Client: How does the starting design, a 91-residue minibinder, sit on this VTC domain protein from Eubacteriales?

Target: MAAELQVRRYEEKYLLAPAQAAALGQLLDGVLPRDKYSAEGAYFIRSLYFDTPGNGDYQDKLLGVSERRKLRLRLYDLQTAQLKLEIKAKRAKTSHKQSVLLDRDAAQALIAGDAAPLLAGGPAARAAYALMQGESRIPAALIDYERTAWVFPVGRARITLDSHVRASKSQSLFADDVPMVEVLAPKTILEIKYDQPLPPWLGRMLSSIPGTPLSVSKYALARATLY

Starting binder: MNLKAYLFKVGVKTPSNFTQKLLLEKDGEIIEAFELVWEDLEQKSKKLDEEKAEEVKKLIEENPEKTVVIGSLSEEEFEEFIKLYVKVEED

The predicted pose of the binder on its target:
């Protein structure tokens, strides 16, 4: 079983029209560096979300339950040897993320309903095992998008623009020919993640391009579109 | 009091590896200017002399569409901006 990572952060999300996203990207490029994955442009993200057969995680989001969980496999390159299984727990404005690094064979086992690869791991892998086996989570939605990210070291702030959000019912995580349905075209999602409050000047800069607050996740949007 | 910071990119290799010119003004007068070099989230700064600072001001005035202005700063915000944004080289 691969390495584990635990991260706690505050998050805010907004919808931007194409012109707003372009303007904000230009402002951020003038002030902040991009992260290394964005150095050559927006980078690809694919996520396969799991849910219970009764769509419990989706329903919890729709009903506005204060404490929610998401379980997903995530990769940045279809040829990768390793990828992350992530548990994301949300409560109000904060989130807590645990990650387990898996090889391709372990990921395929999970997709097929076999969580045994998780038994050899640490606390995060055991938590994922409980969600997979104890609550019978199965693949529910495959979501692709492109991300551009900027970093401000103070407060570990990370600002992202996620564009071209698209989804499929397919479980073919590593396939390059999955038919996709547009979820948010032409809108872009602005996400702001931080550990400490942003400096007021940065907050004013971000607010100068007034996005529409977004309370729903990419998963919820994909489910609404696909089903 | 009208405190402003102007940022202008030069020498862009990638969005993570570039050089910026920073001009700091108080009531339209140049206070300081810097050259900021970013390499994979690390920054080094070099203070520019008066001649080079005037060149930066001219460059900014000629290229407003490429310039980011951070204005209407209080003295506290201005000091915080410099402290947090400009990482002075420690040689």
């Amino acid at each position: 079983m691969a390495a584990e990572l635990q991260v706690r952060r505050y998050e805010e999300k907004y919808l931007l029209a194409p012109a707003q996203a372009a303007a904000l990207g230009q402002l951020l490029d003038g002030v902040l560096p991009r992260d290394k994955y964005s150095a050559e442009g927006a980078y690809f993200i694919r996520s396969l979300y799991f849910d219970t057969p009764g769509n419990g995680d989706y329903q919890d989001k729709l009903l506005g339950v204060s404490e929610r969980r998401k379980l997903r496999l995530r990769l940045y390159d279809l040829q990768t040897a390793q990828l992350k299984l992530e548990i994301k727990a949300k409560r109000a404005k904060t989130s807590h993320k645990q990650s387990v690094l898996l090889d391709r064979d372990a990921a395929q086992a999970l997709i097929a309903g076999d969580a045994a690869p998780l038994l050899a791991g640490g606390p995060a892998a055991r938590a994922a095992y409980a969600l997979m086996q104890g609550e019978s989570r199965i693949p529910a939605a495959l979501i692709d998008y492109e991300r551009t990210a900027w970093v401000f070291p103070v407060g570990r702030a990370r600002i992202t623009l996620d564009s071209h959000v698209r989804a499929s019912k397919s479980q073919s995580l590593f396939a390059d020919d999955v038919p996709m349905v547009e979820v948010l075209a032409p809108k872009t999602i602005l996400e702001i993640k931080y550990d400490q409050p942003l400096p007021p000047w940065l907050g004013r800069m971000l607010s100068s391009i007034p996005g529409t607050p977004l309370s729903v996740s990419k998963y919820a949007l994909a489910r609404a579109t696909l089903y | 009091m009208n405190l402003k910071a102007y940022l202008f990119k030069v020498g862009v290799k990638t969005p993570s590896n570039f050089t910026q010119k920073l001009l700091l003004e108080k009531d339209g007068e140049i206070i300081e200017a810097f050259e900021l070099v970013w390499e994979d989230l690390e920054q080094k700064s070099k203070k520019l002399d008066e001649e080079k600072a005037e060149e930066v001001k001219k460059l900014i005035e000629e290229n407003p569409e490429k310039t980011v202005v951070i204005g209407s700063l209080s003295e506290e915000e201005f000091e915080e901006f410099i402290k947090l944004y400009v990482k002075v080289e420690e040689d």

Consultant: All structures and binding effects here are predicted by computation, not measured in a laboratory. The binder's strands cover target G30, V31 and P33, while the loop holding binder P15 and S16 hydrogen-bonds to the backbone of target R34 and D35. The binder's second helix meets target F152, V154, W201 and R204.

Client: What does S16A+G71D do? Besides that serine's backbone bonds, it affects a glycine that grazes target R204.

Consultant: The pair is computed to be strongly favorable and becomes the running best. A16 only brushes the target loop and D71 only brushes R204, though binder W38, L41 and E77 gain contacts. Aspartate may suit the nearby positive charge, but neither mutation can take the credit alone.

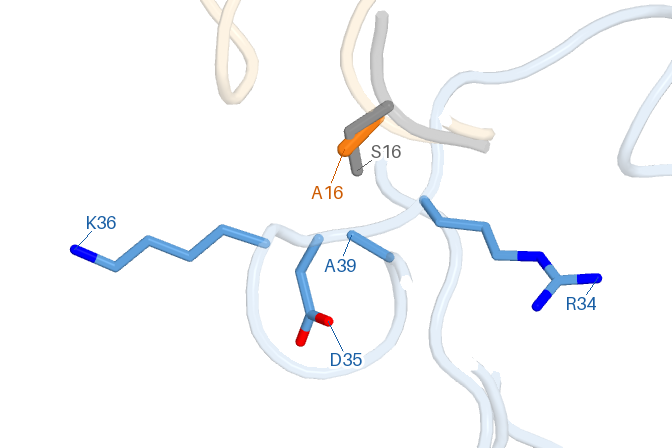
S16A beside target R34, D35, K36 and A39, with the old side chain gray, the new one orange and target residues blue. In every panel, a dashed line is a polar contact in that particular model; a bond that most other predictions lack is treated as absent in the text.

Client: And T14A? The threonine lightly touches target A39.

Consultant: This is computed to be unfavorable. A14 has no steady contact, and binder E77 loses its hydrogen bond to target W201. The threonine may help seat the binder.

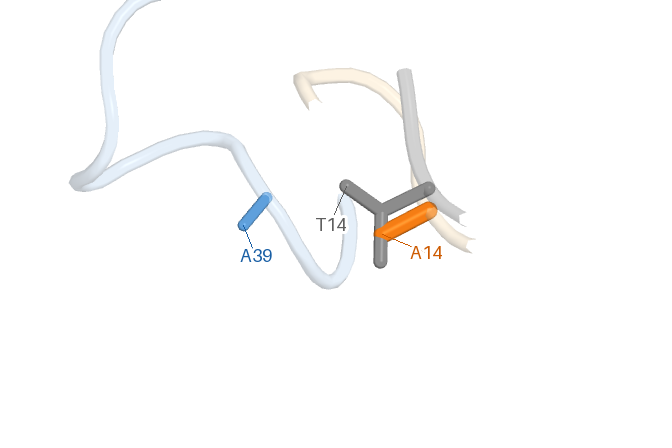
T14A near target A39.

Client: Take A16I+E77A+Y85L. A16 skims the target loop, E77 bonds to target W201 and R204, and Y85 to the target's V31 backbone.

Consultant: The design is computed to be highly unfavorable, with no reliable binding arrangement. Removing two polar anchors could explain that, as could crowding at position 16.

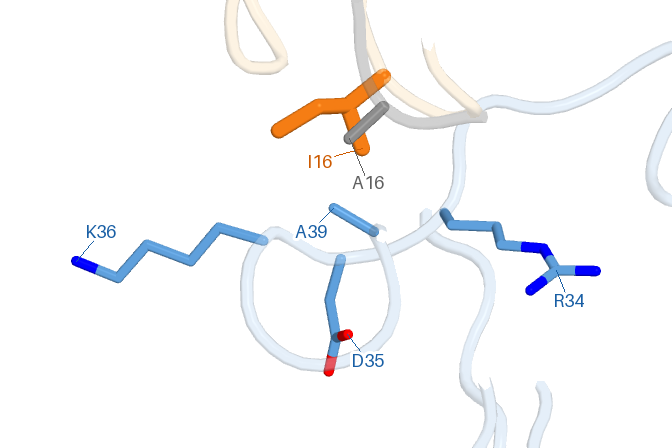
A16I beside target R34, D35, K36 and A39.

Client: What about A16N alone, at that light contact with the target loop?

Consultant: Asparagine is computed to be unfavorable. It rests against target R34, but binder W38 and L41 lose contacts and E77 loses its W201 bond. A larger side chain here probably shifts the binder.

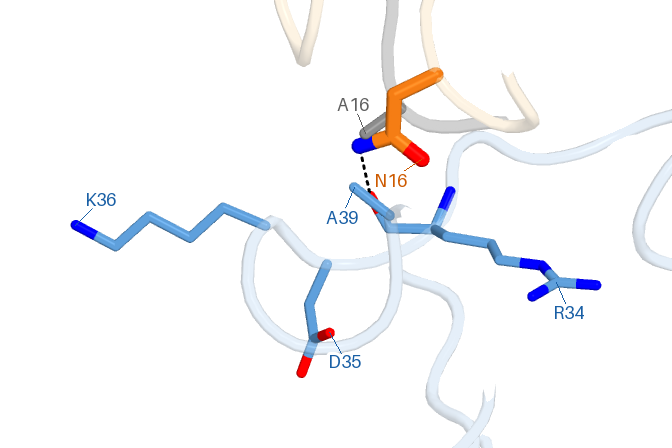
A16N beside target R34, D35, K36 and A39.

Client: S72 just reaches target R204. How does S72F fare?

Consultant: It is computed to be favorable and joins the running best. F72 lies against target W201, binder L73 moves from W201 to R204, and D71 gains a backbone hydrogen bond to R204. Contact between the aromatic rings plausibly helps.

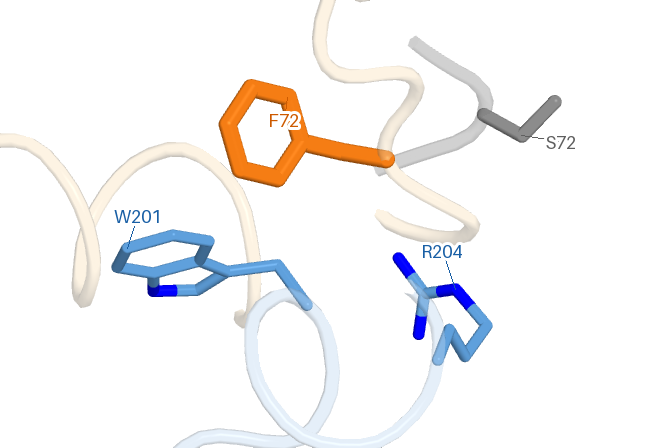
S72F with target W201 and R204.

Client: And L41F, where leucine sits against target P33 and V151?

Consultant: That swap is computed to be unfavorable. The ring meets target R34, D35 and K36 instead, apparently trading a nonpolar fit for charged neighbors.

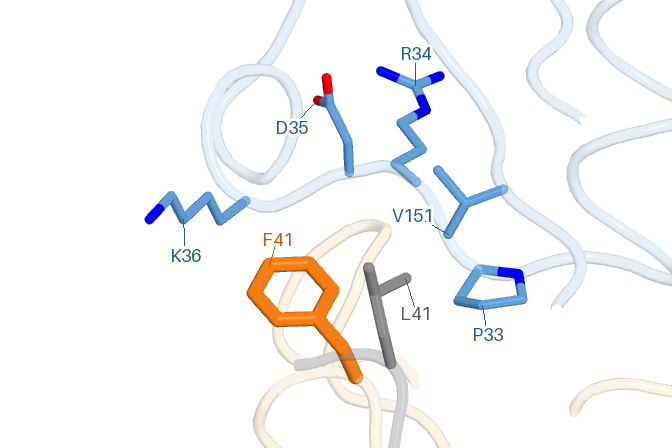
L41F among target P33, R34, D35, K36 and V151.

Client: Consider P15L+V68T+L73E. P15 contacts target R34 and A39, V68 touches target G30 and V31, and L73 leans on R204.

Consultant: Together they are computed to be favorable, so all three enter the running best. L15 keeps the backbone bond with R34 and adds one with A39, perhaps because leucine has the backbone NH that proline lacks. E73 forms a salt bridge with R204, while T68 retains only G30. Their separate contributions are unknown.

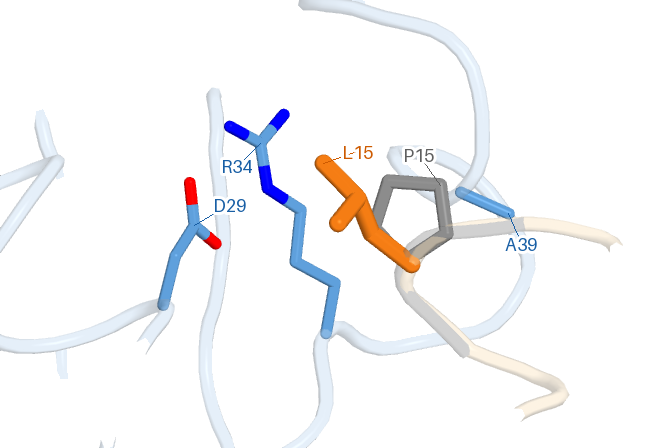
P15L with target D29, R34 and A39.

Client: E77 has a salt bridge with target R204 and a hydrogen bond to the W201 backbone. What happens with E77W?

Consultant: The change is computed to be unfavorable. Tryptophan rests on target P200, but both polar links go, along with binder D71's bond to R204. Nonpolar contact seems a poor substitute.

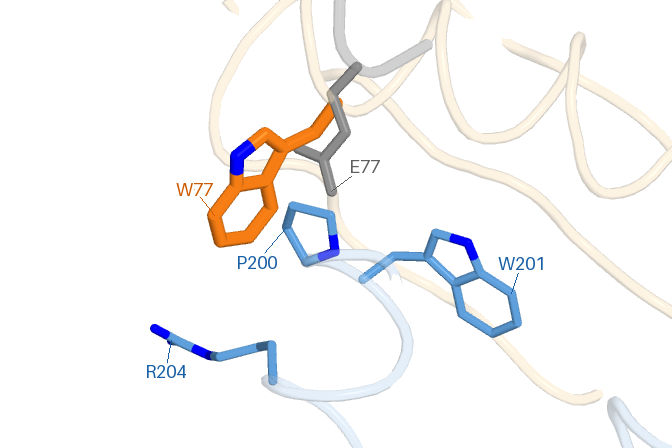
E77W with target P200, W201 and R204.

Client: How about A16E+F81W? A16 now sits against target A39, and F81 against target W201.

Consultant: This pairing is computed to be very unfavorable. E16 spreads across target D35, K36 and A39, and W81 still meets W201, but binder F72 no longer does. Crowding at either site could be responsible.

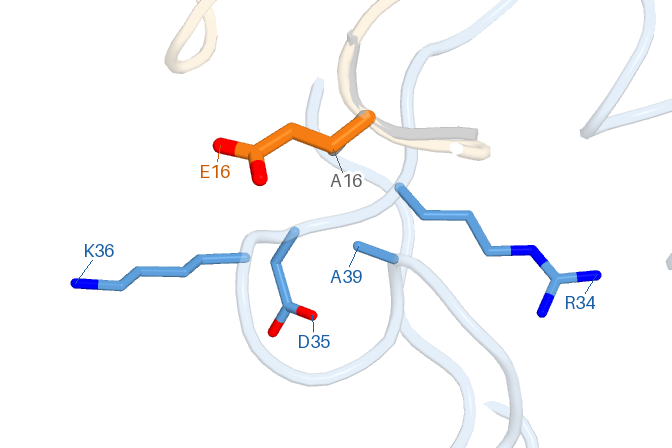
A16E beside target R34, D35, K36 and A39.

Client: T14 currently touches target A39 and E40. Does T14N matter?

Consultant: It is computed to be about neutral, so the running best keeps threonine. Asparagine holds both contacts and hydrogen-bonds to E40, perhaps gaining little because water competes for that bond.

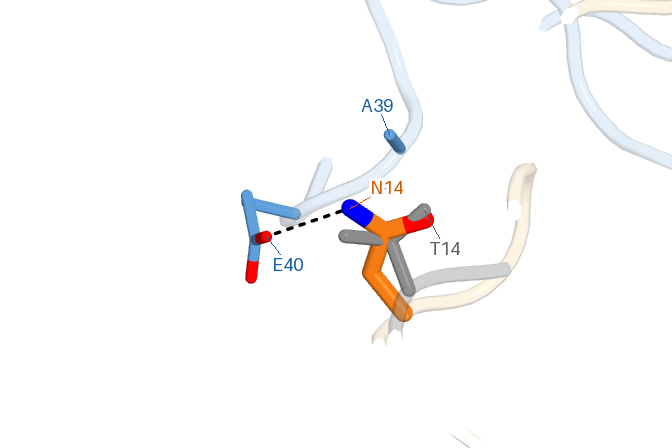
T14N with target A39 and E40.

Client: What of K9L+A16I+E73K? K9 bonds to the target's D29 backbone, A16 touches A39, and E73 pairs with R204.

Consultant: The combination is computed to be strongly unfavorable, and no dependable pose emerges. Leucine cannot make lysine's side-chain bond, isoleucine may crowd the loop, and K73 would bring positive charge toward R204. Any of these might contribute.

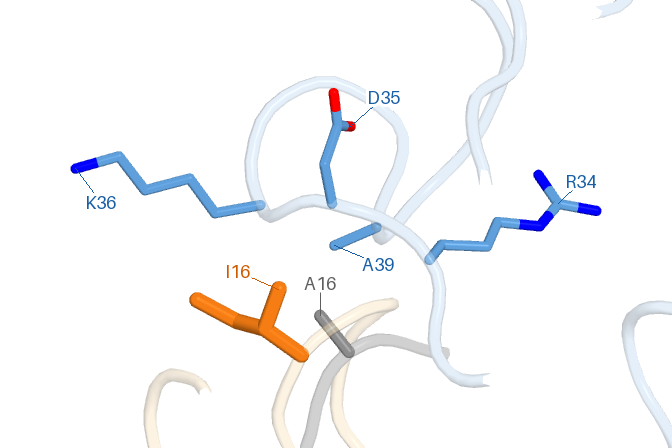
A16I beside target R34, D35, K36 and A39, with the variant laid onto the earlier design's pose.

Client: And E77V, replacing the glutamate that holds target W201 and R204?

Consultant: Valine is computed to be unfavorable. It makes only glancing contact with target P200 and W201, while binder D71 loses its R204 bond and F72 leaves W201. The glutamate may organize this whole patch.

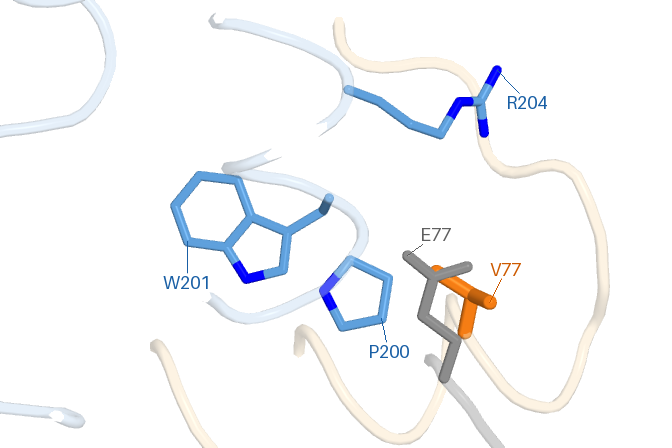
E77V with target P200, W201 and R204.

Client: Take F72I+E73R+L84A. The old residues engage target W201, R204 and V154, respectively.

Consultant: This design is computed to be unfavorable. I72 gives up W201, and R73 puts like charge beside R204, both plausible costs. A84 still reaches V154 and adds target F152, so its role is unclear.

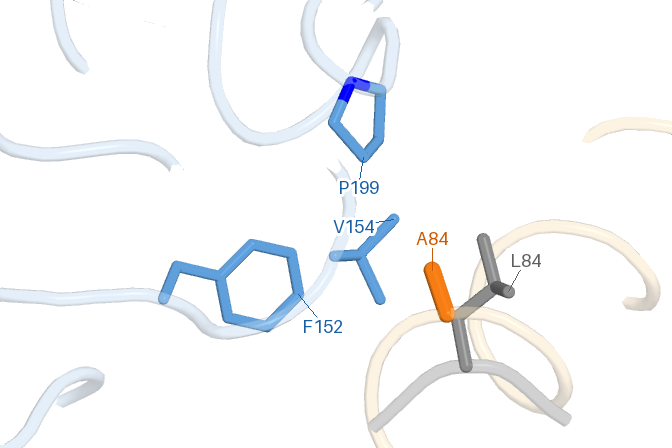
L84A with target F152, V154 and P199.

Client: What about T14N+A16S? Both old residues touch target A39, and T14 also meets E40.

Consultant: The effect is computed to be roughly neutral, and neither mutation is kept. N14 bonds to E40, and S16 regains its bonds to the R34 and D35 backbone. Serine thus seems tolerable, hinting that G71D mattered in the first design, although the background now differs.

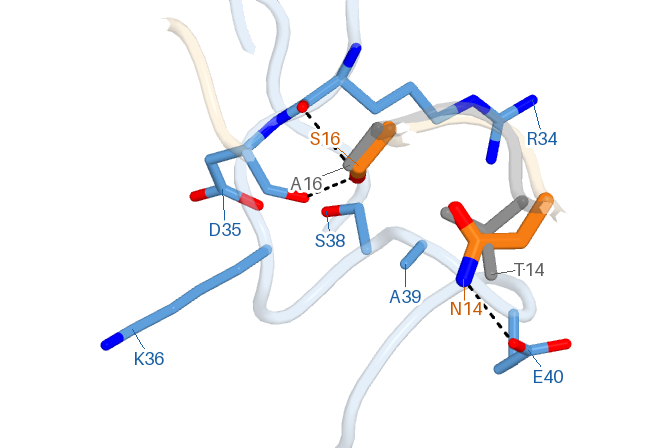
T14N+A16S with target R34, D35, K36, S38, A39 and E40.

Client: How does E77Y compare with the glutamate linked to target W201 and R204?

Consultant: Tyrosine is computed to be unfavorable. It lies against target P200, and its hydroxyl replaces neither link. Binder D71 again loses its R204 bond, consistent with a need for the carboxylate.

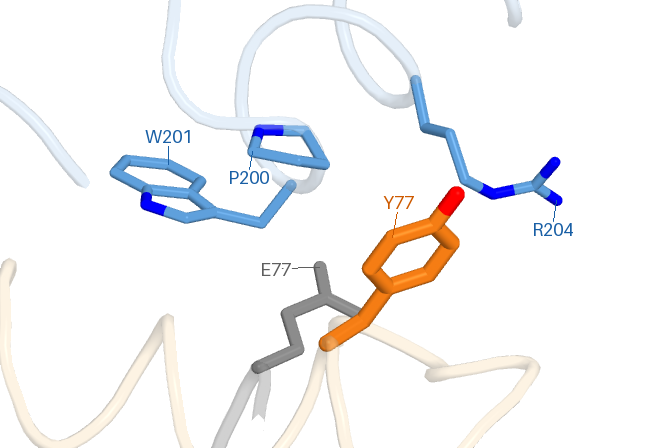
E77Y with target P200, W201 and R204.

Client: And A16M+D40W? A16 rests on target A39, and D40 grazes target K36.

Consultant: These mutations are computed to be markedly unfavorable. M16 contacts target R34, D35, K36 and A39, and W40 meets K36, but binder L15 loses its backbone bond with R34. Added bulk may pry the loops apart, though the mutations cannot be judged separately.

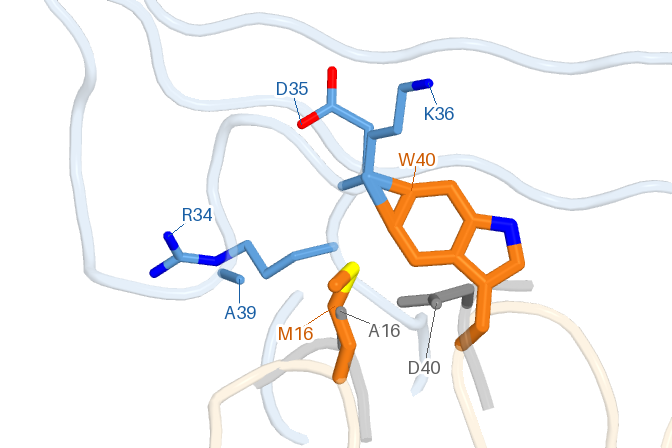
A16M+D40W with target R34, D35, K36 and A39.

Client: Which design comes out best overall?

Consultant: The one carrying P15L+S16A+V68T+G71D+S72F+L73E. It is computed to be far more favorable than the start, with a confidently predicted interface.

Best binder: MNLKAYLFKVGVKTLANFTQKLLLEKDGEIIEAFELVWEDLEQKSKKLDEEKAEEVKKLIEENPEKTTVIDFESEEEFEEFIKLYVKVEED

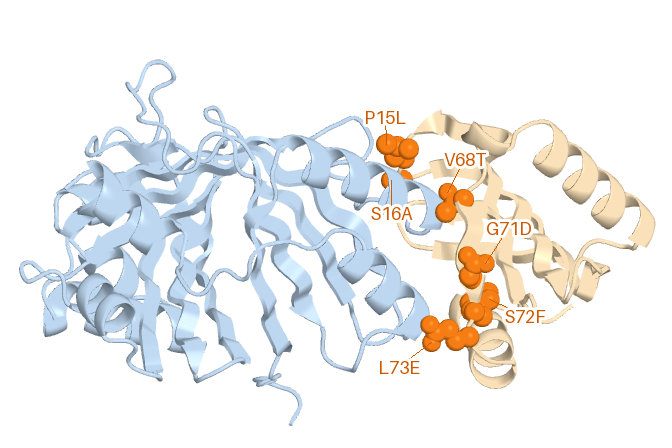
The whole final complex, with the target pale blue, the binder pale orange and side chains that differ from the start as orange spheres.

Client: So what does this target want from a binder?

Consultant: Around target R204, the predictions favor acidic side chains: E77 most clearly, with E73 and D71 supported only in combinations. Around target W201, they favor an aromatic F72, alongside binder I70, F81 and Y85.

Along the target loop from R34 to E40, they favor backbone pairing through binder L15, a small alanine or serine at 16, and threonine or asparagine at 14. Binder L7, F18, W38 and L41 supply nonpolar cover for target V31 and P33, while binder K9 and Y85 bond to the target backbone, though most of these are untested individually.

The predictions argue against anything larger than serine at 16, alanine at 14, phenylalanine at 41, losing the glutamate at 77 and, less certainly, positive charge at 73.